# Fitting a nanobody to a charged and greasy helical face

A patch of helices that mixes oily side chains with charged ones sets a binder a chemical problem: how do you cover the hydrocarbon without stranding polar groups away from water? Here the patch belongs to a replicative helicase loader/inhibitor from Priestia, and the binder is a 117-residue nanobody.

Target sequence: MKKIEVIDLLDHLSRIYLGRFKPDERTLDAWYFHLASEKKDEIFNNLKAYVAINKFPPVVSDLLSNQSNLRYFDFDKNFSSGGLDNESKD

Starting nanobody: QVQLQESGGGLVQAGGSLRLSCAASGSTISNYPVGWYRQAPGKQRELVAVIGPRFTYLADSVKGRFTISRDNAKNTVYLQMDSLRPEDTAVYYCNAIDGLVNDYDYWGQGTQVTVSS

Folding the sequences together gives this model.
């Protein structure tokens, strides 16, 4: 990806998540380090899919290729509902 | 369609200043990232600066010498170039993108900047 395309992505996240995502120049440097070798269309498609269902901003790994199938919530007997299971995203 | 027109290039002595303008027509660019690129003869095009709606970027080679700004009323982005050096000699291109919504990528024709020693 070009650096200006990463800036466009970060600005879009800032508009969607409002005060919960506030990128600066150091954010750009870190995300560009991981996204520079990626395909724009793949990352933008992953972004669109992510923001459609998630209330919190992504980390950069949420937008990388190789996402696996849906994950489950797993509830402990001793807790109320609303926990994440122990499986990691791929 | 958005059209971009660069202006303000020319010949200047080292240590001098120039202000480049990128005027947009056909649509407002105030909500999109606008970048300045430059290409010297025999070199790859390189990103110099970007102004987004919420923050700016300057390449390390121009930090402290160049400033990027936007005038939304004129639908224009400016690159103020101070303390110019011979290595800043290049064709400077304006680029505006709207990749997430419309998959648009617009380029100007370029303006020549020549810095004499």
């Amino acid at each position: 990806m070009k650096k200006i395309e990463v800036i466009d992505l970060l600005d879009h996240l800032s508009r969607i998540y409002l005060g919960r995502f506030k990128p600066d120049e150091r954010t750009l440097d870190a995300w560009y380090f991981h996204l520079a070798s990626e395909k724009k269309d793949e990352i933008f498609n992953n972004l669109k899919a992510y923001v459609a269902i998630n209330k919190f901003p992504p980390v950069v790994s949420d937008l990388l290729s190789n996402q696996s199938n849906l994950r489950y919530f797993d509830f402990d007997k001793n807790f109320s509902s609303g926990g994440l299971d122990n499986e990691s995203k791929d | 369609q958005v059209q971009l027109q660069e202006s303000g290039g020319g010949l200047v002595q080292a240590g001098g200043s120039l202000r480049l303008s990128c005027a947009a027509s056909g649509s407002t660019i105030s909500n999109y990232p606008v970048g300045w690129y430059r290409q010297a003869p025999g070199k790859q095009r390189e990103l110099v600066a970007v102004i987004g709606p919420r923050f700016t970027y300057l390449a390390d080679s121009v930090k402290g010498r160049f400033t990027i700004s936007r005038d939304n009323a004129k639908n224009t982005v400016y690159l103020q170039m101070d303390s110019l050096r011979p290595e800043d000699t290049a064709v400077y291109y304006c680029n505006a993108i709207d990749g997430l919504v419309n998959d648009y990528d617009y380029w100007g024709q370029g303006t020549q900047v020549t810095v004499s020693s």

Every structure and binding outcome here is computed, and none is measured. Residues are numbered sequentially along each chain, not by an antibody scheme. Each mutant is built on, and compared with, the best design so far: the incumbent.

## G52T

Does G52T, in CDR2, improve the fit? Yes, predicted binding improves greatly. The binder's Gly52 makes no steady contact, whereas Thr52 packs against the target's Asp11 and hydrogen-bonds to it. A small hydroxyl-bearing side chain plausibly suits that carboxylate. This mutant becomes the incumbent.

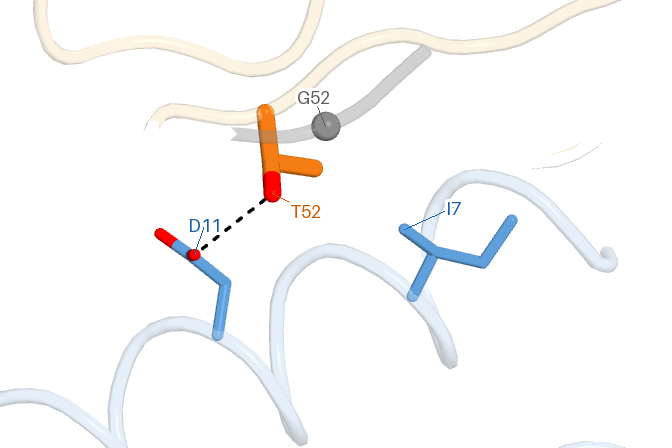
G52T beside the target's Ile7 and Asp11, with the old side chain gray, the new one orange and target residues blue. Dashes in these pictures mark polar contacts in a single prediction; the text counts only contacts that most of the models share.

## L100Q

Which way does L100Q, in CDR3, shift affinity? Sharply downward, the prediction says. Leu100 rests against the target's His12, Phe44 and Lys48, while Gln100 only grazes Asp8 and His12. Neighbouring binder residues Asp98 and Gly99 lose hydrogen bonds too. An amide seems a poor substitute for hydrocarbon here, and Leu100 stays.

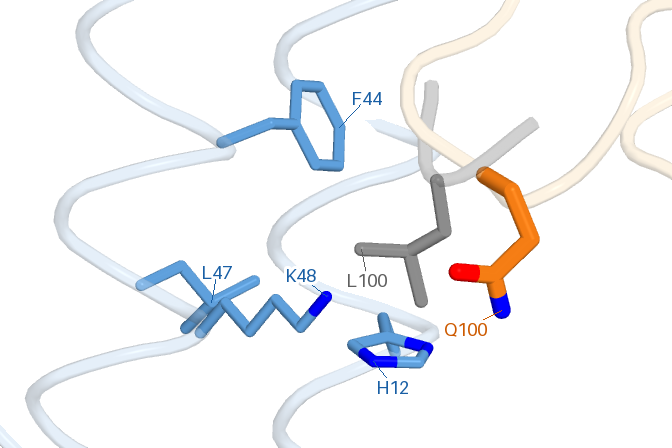
L100Q with the target's His12, Phe44, Leu47 and Lys48.

## F55I

What does F55I, in CDR2, do to complex formation? It is predicted to favour it. Phe55 touches the target's Ile7 and Pro23; Ile55 keeps both and adds Leu10 and Asp11, while the backbone of the binder's Arg54 gains a hydrogen bond to Asp11. The branched chain may nestle better than a flat ring. Ile55 is carried forward.

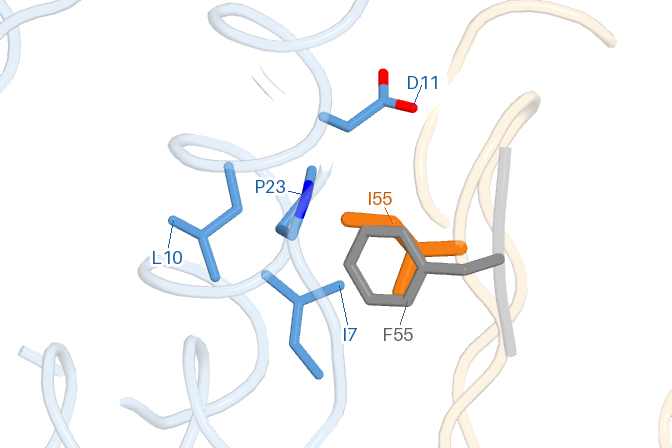
F55I with the target's Ile7, Leu10, Asp11 and Pro23.

## P33I, V50G, Y57L and D98N

Do P33I, V50G, Y57L and D98N together improve complementarity? No, predicted binding is far worse. In the incumbent, Pro33 meets the target's Asp8, Val50 covers Ile4 and Ile7, Tyr57 lies against Lys3, Ile7 and Leu28, and Asp98 hydrogen-bonds to His12. The mutant has no reliable docked arrangement, so there are no new contacts to read and no single edit to blame. All are discarded.

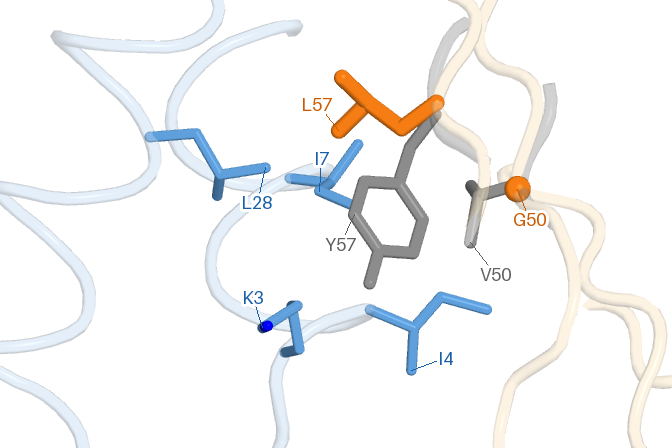
Y57L and V50G laid onto the incumbent's pose, with the target's Lys3, Ile4, Ile7 and Leu28.

## V50F

Where does V50F, in CDR2, send affinity? It is expected to drop. Val50 spans the target's Ile4 and Ile7, but Phe50 reaches only Ile4, and the binder's Thr52 and Arg54 lose their hydrogen bonds to Asp11. The ring probably pushes the loop out of place. Val50 remains.

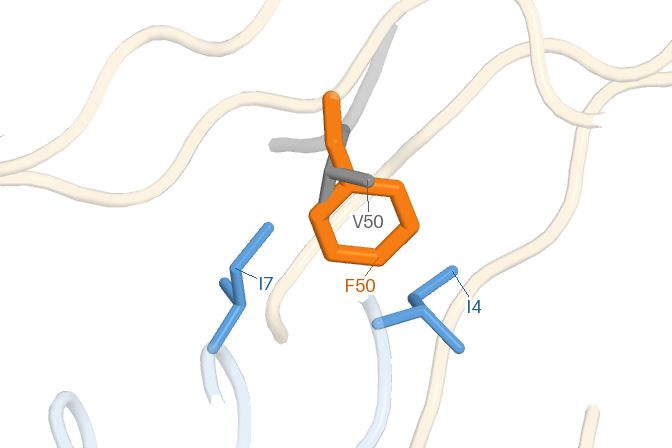
V50F with the target's Ile4 and Ile7.

## Y57V

How does Y57V, also in CDR2, affect the complex? Formation is predicted to be strongly disfavoured. Val57 still meets the target's Ile7 and Leu28 but gives up Tyr57's packing on Lys3. Valine is likely too short to cover this stretch, so the incumbent stands.

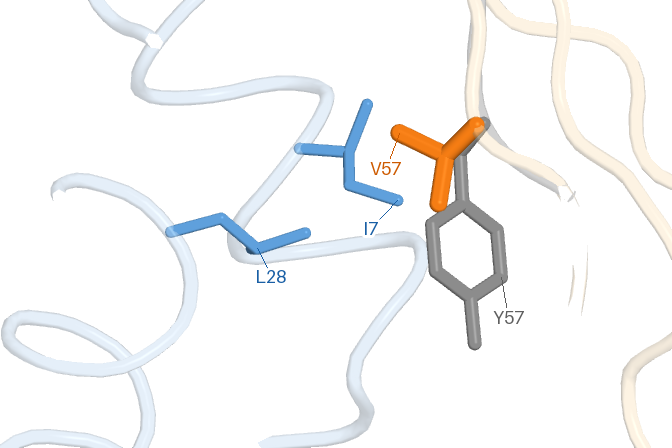
Y57V with the target's Ile7 and Leu28, the old binder laid onto the new pose.

## P33V

Does P33V, in CDR1, make a better match? No, modelled binding worsens. Val33 keeps proline's contact with the target's Asp8 and adds Ile4, but in the binder's CDR3, Ile97 leaves Glu5 and Gly99 loses its backbone hydrogen bond to Asp8. The local gain may come at that loop's expense. The edit is dropped.

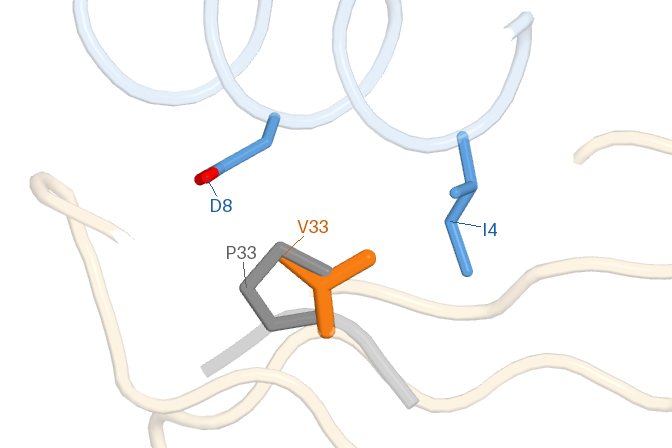
P33V with the target's Ile4 and Asp8.

## T52Y, R54E, Y57R and N95L

In which direction do T52Y, R54E, Y57R and N95L move affinity? Steeply down, by prediction. The incumbent's Thr52 and Arg54 hydrogen-bond to the target's Asp11, Tyr57 covers Lys3, Ile7 and Leu28, and Asn95 just brushes Ile4. No trustworthy pose emerges for the mutant. Crowding at 52 or new charges at 54 and 57 could be responsible, but the effects cannot be separated. None is kept.

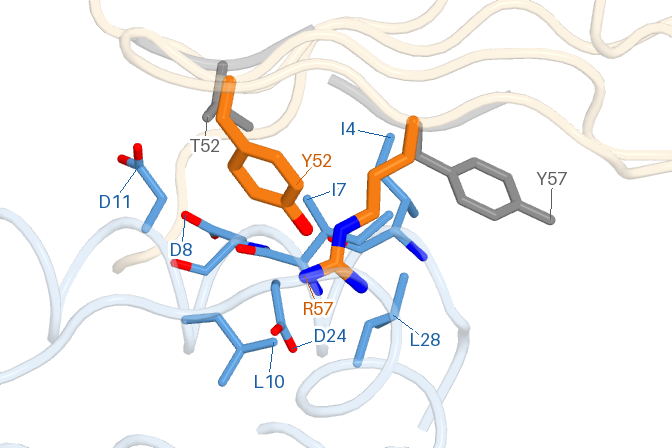
Y57R and T52Y laid onto the incumbent's pose, with the target's Ile4, Ile7, Asp8, Leu10, Asp11, Asp24 and Leu28.

## G99N

What follows for the complex from G99N, in CDR3? It is predicted to form less readily. Asn99 preserves glycine's backbone hydrogen bond to the target's Asp8, adds hydrogen bonds to Asp8 and Lys40, and packs on Lys40 and Phe44. These gains don't explain the decline; perhaps the loop needs glycine's freedom to bend. Gly99 stays.

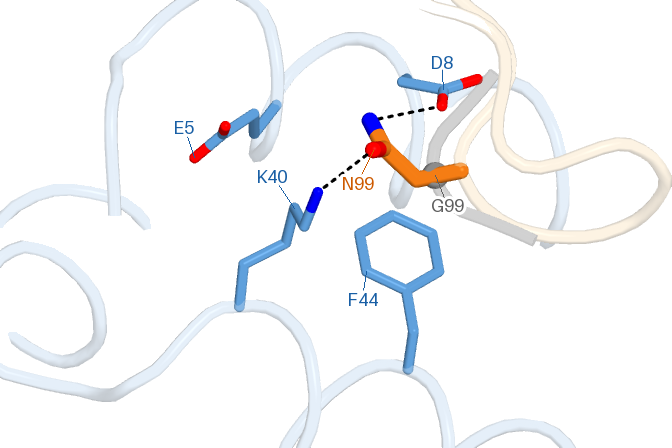
G99N with the target's Glu5, Asp8, Lys40 and Phe44.

## V50L

Does V50L improve the interface? No, computed binding weakens. Leu50 adds the target's Lys3 to valine's Ile4 and Ile7, but the binder's Arg54 loses its hydrogen bond to Asp11, Ile55 leaves Asp11, and Tyr57 leaves Ile7. As with phenylalanine, extra bulk appears to unsettle the neighbours. Val50 is retained.

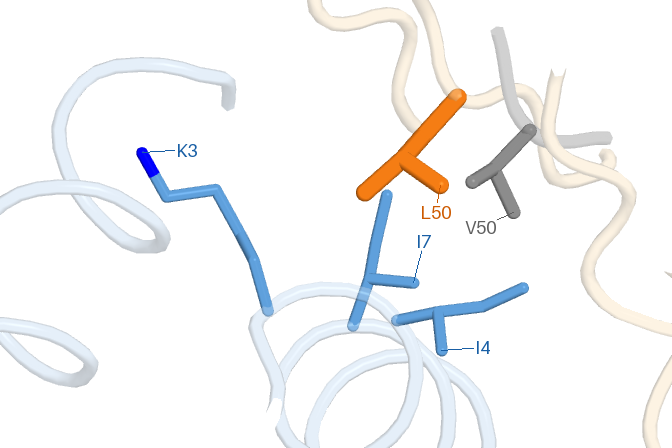
V50L with the target's Lys3, Ile4 and Ile7.

## G99Q

Does affinity rise or fall with G99Q? It is predicted to fall. Gln99 packs on the target's Glu5 and Phe44 and hydrogen-bonds to Asp8, though the backbone bond that glycine makes is gone. Since asparagine keeps that bond and also fares worse, the shared cost may be having a side chain here at all. The incumbent holds.

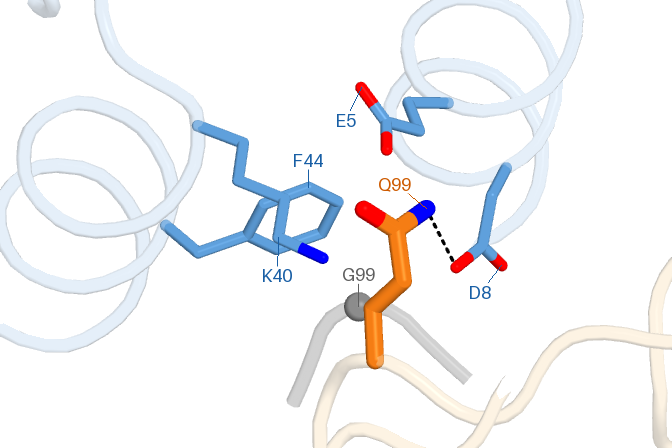
G99Q with the target's Glu5, Asp8, Lys40 and Phe44.

## Y57M

What is the effect of Y57M on complex formation? The model disfavours it. Met57 holds on to the target's Ile7 but loses Lys3 and Leu28. A flexible chain apparently cannot replace the ring's broad face, and Tyr57 stays.

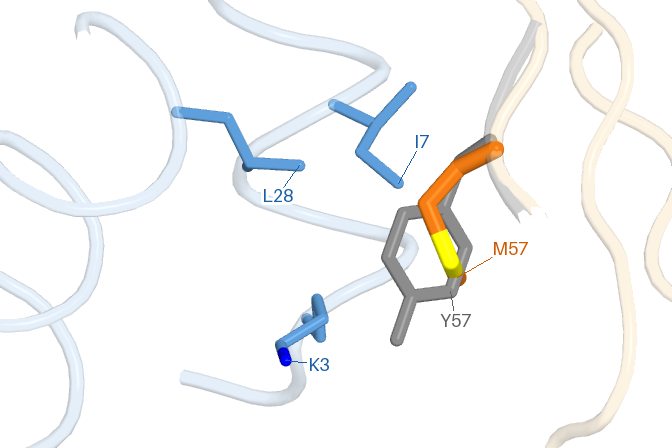
Y57M with the target's Lys3, Ile7 and Leu28.

## I55T

Does I55T tighten the fit? No, predicted binding worsens greatly. Ile55's packing on the target's Ile7, Leu10, Asp11 and Pro23 gives way to no lasting contact, and the binder's Arg54 loses its bond to Asp11. Threonine is branched too, but probably too small and polar for this mostly oily spot. Ile55 remains.

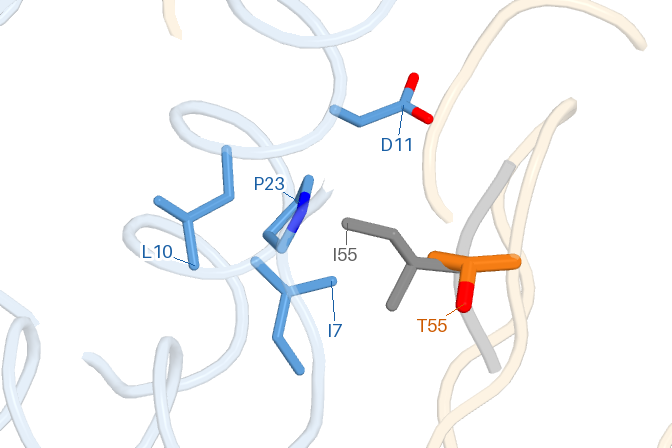
I55T with the target's Ile7, Leu10, Asp11 and Pro23.

## Y57F

Which way does affinity go with Y57F? Upward, according to the model. Phe57 packs on the target's Lys3, Ile7 and Leu28 just as tyrosine does, and the binder's Gly99 and Val101 gain backbone hydrogen bonds to Lys40. Tyrosine's hydroxyl bonds to Lys3 in the starting design but not in the incumbent, so removing it may spare an idle polar group from burial. This mutant takes over.

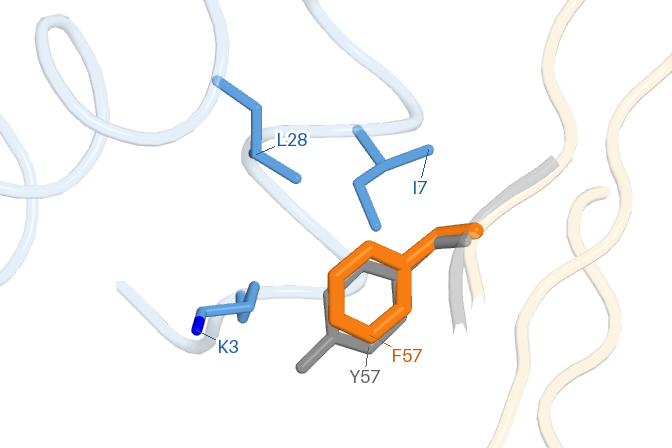
Y57F with the target's Lys3, Ile7 and Leu28.

## P33A, N95T, L100V and N102G

How does the complex respond to P33A, N95T, L100V and N102G? Its formation is predicted to be favoured. Ala33 keeps the target's Asp8 but lets go of Ile4, and Thr95 skims Ile4 as asparagine does. Val100 retains leucine's packing on His12, Phe44 and Lys48, adding a backbone hydrogen bond to Lys48. Gly102 gives up a faint touch on Lys40 and Asp41.

Elsewhere, the binder's Asp98 regains its hydrogen bond to His12, while the backbone bonds to Lys40 and Asp105's salt bridge to Lys2 vanish. Smaller side chains may let the loops settle, but no edit can be credited alone. All are carried forward.

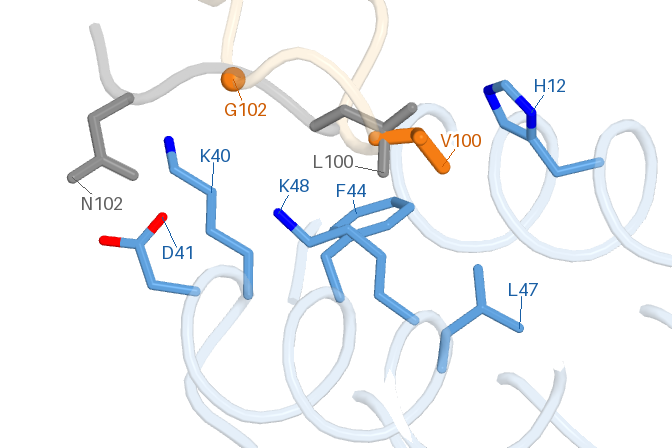
L100V and N102G with the target's His12, Lys40, Asp41, Phe44, Leu47 and Lys48.

## D105W

Does D105W, in CDR3, improve complementarity? No, binding is expected to worsen. Asp105 hardly reaches the target's Lys2 and Lys40. Trp105 packs on Lys2, Ile4 and Glu5, but the binder's Val100 stops packing on Lys48 and Tyr104 leaves Lys40. The bulky ring may shift the loop, and it removes a negative charge near lysines. Asp105 stays.

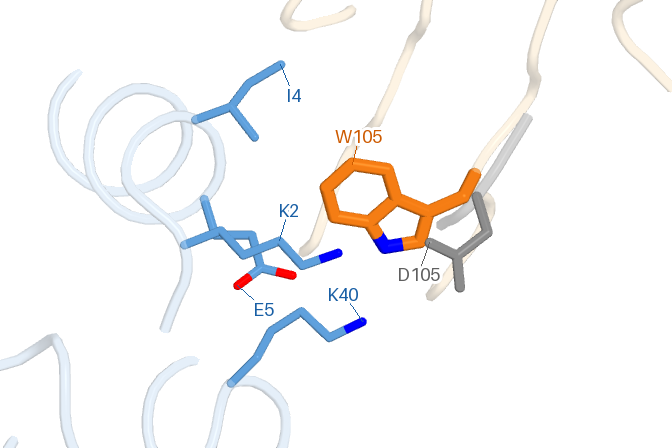
D105W with the target's Lys2, Ile4, Glu5 and Lys40.

## What this target wants

The best design carries P33A, G52T, F55I, Y57F, N95T, L100V and N102G. It is predicted to bind far better than the start, with a confidently modelled interface.

Final nanobody: QVQLQESGGGLVQAGGSLRLSCAASGSTISNYAVGWYRQAPGKQRELVAVITPRITFLADSVKGRFTISRDNAKNTVYLQMDSLRPEDTAVYYCTAIDGVVGDYDYWGQGTQVTVSS

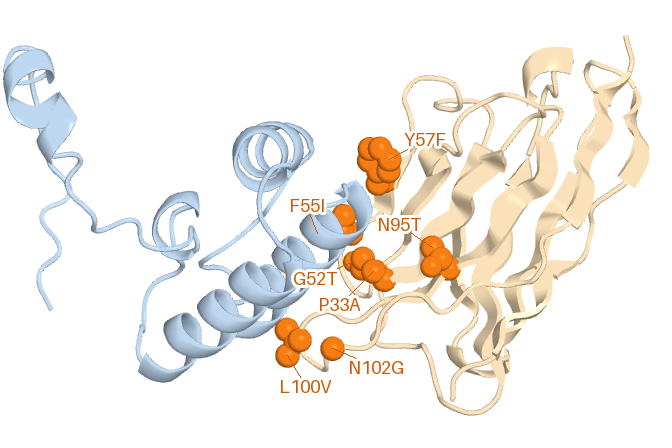
The final complex, with the target pale blue, the binder pale orange and side chains that differ from the start as orange spheres.

In CDR2, the predictions favour well-sized hydrocarbon around the target's Ile7: valine at binder position 50 over Ile4, isoleucine at 55 against Leu10 and Pro23, and phenylalanine at 57 between Lys3 and Leu28. Beside these, threonine at 52 supplies a hydrogen bond to the target's Asp11.

In CDR3, they favour glycine at 99, with its backbone bonded to the target's Asp8, and an aliphatic side chain at 100 against His12, Phe44 and Lys48.

They disfavour polar replacements at 55 and 100, losing the ring at 57, amide side chains at 99, and extra bulk at 50 or 105. Several mutants gain contacts at the edited position yet fare worse, so always check what the neighbours lose.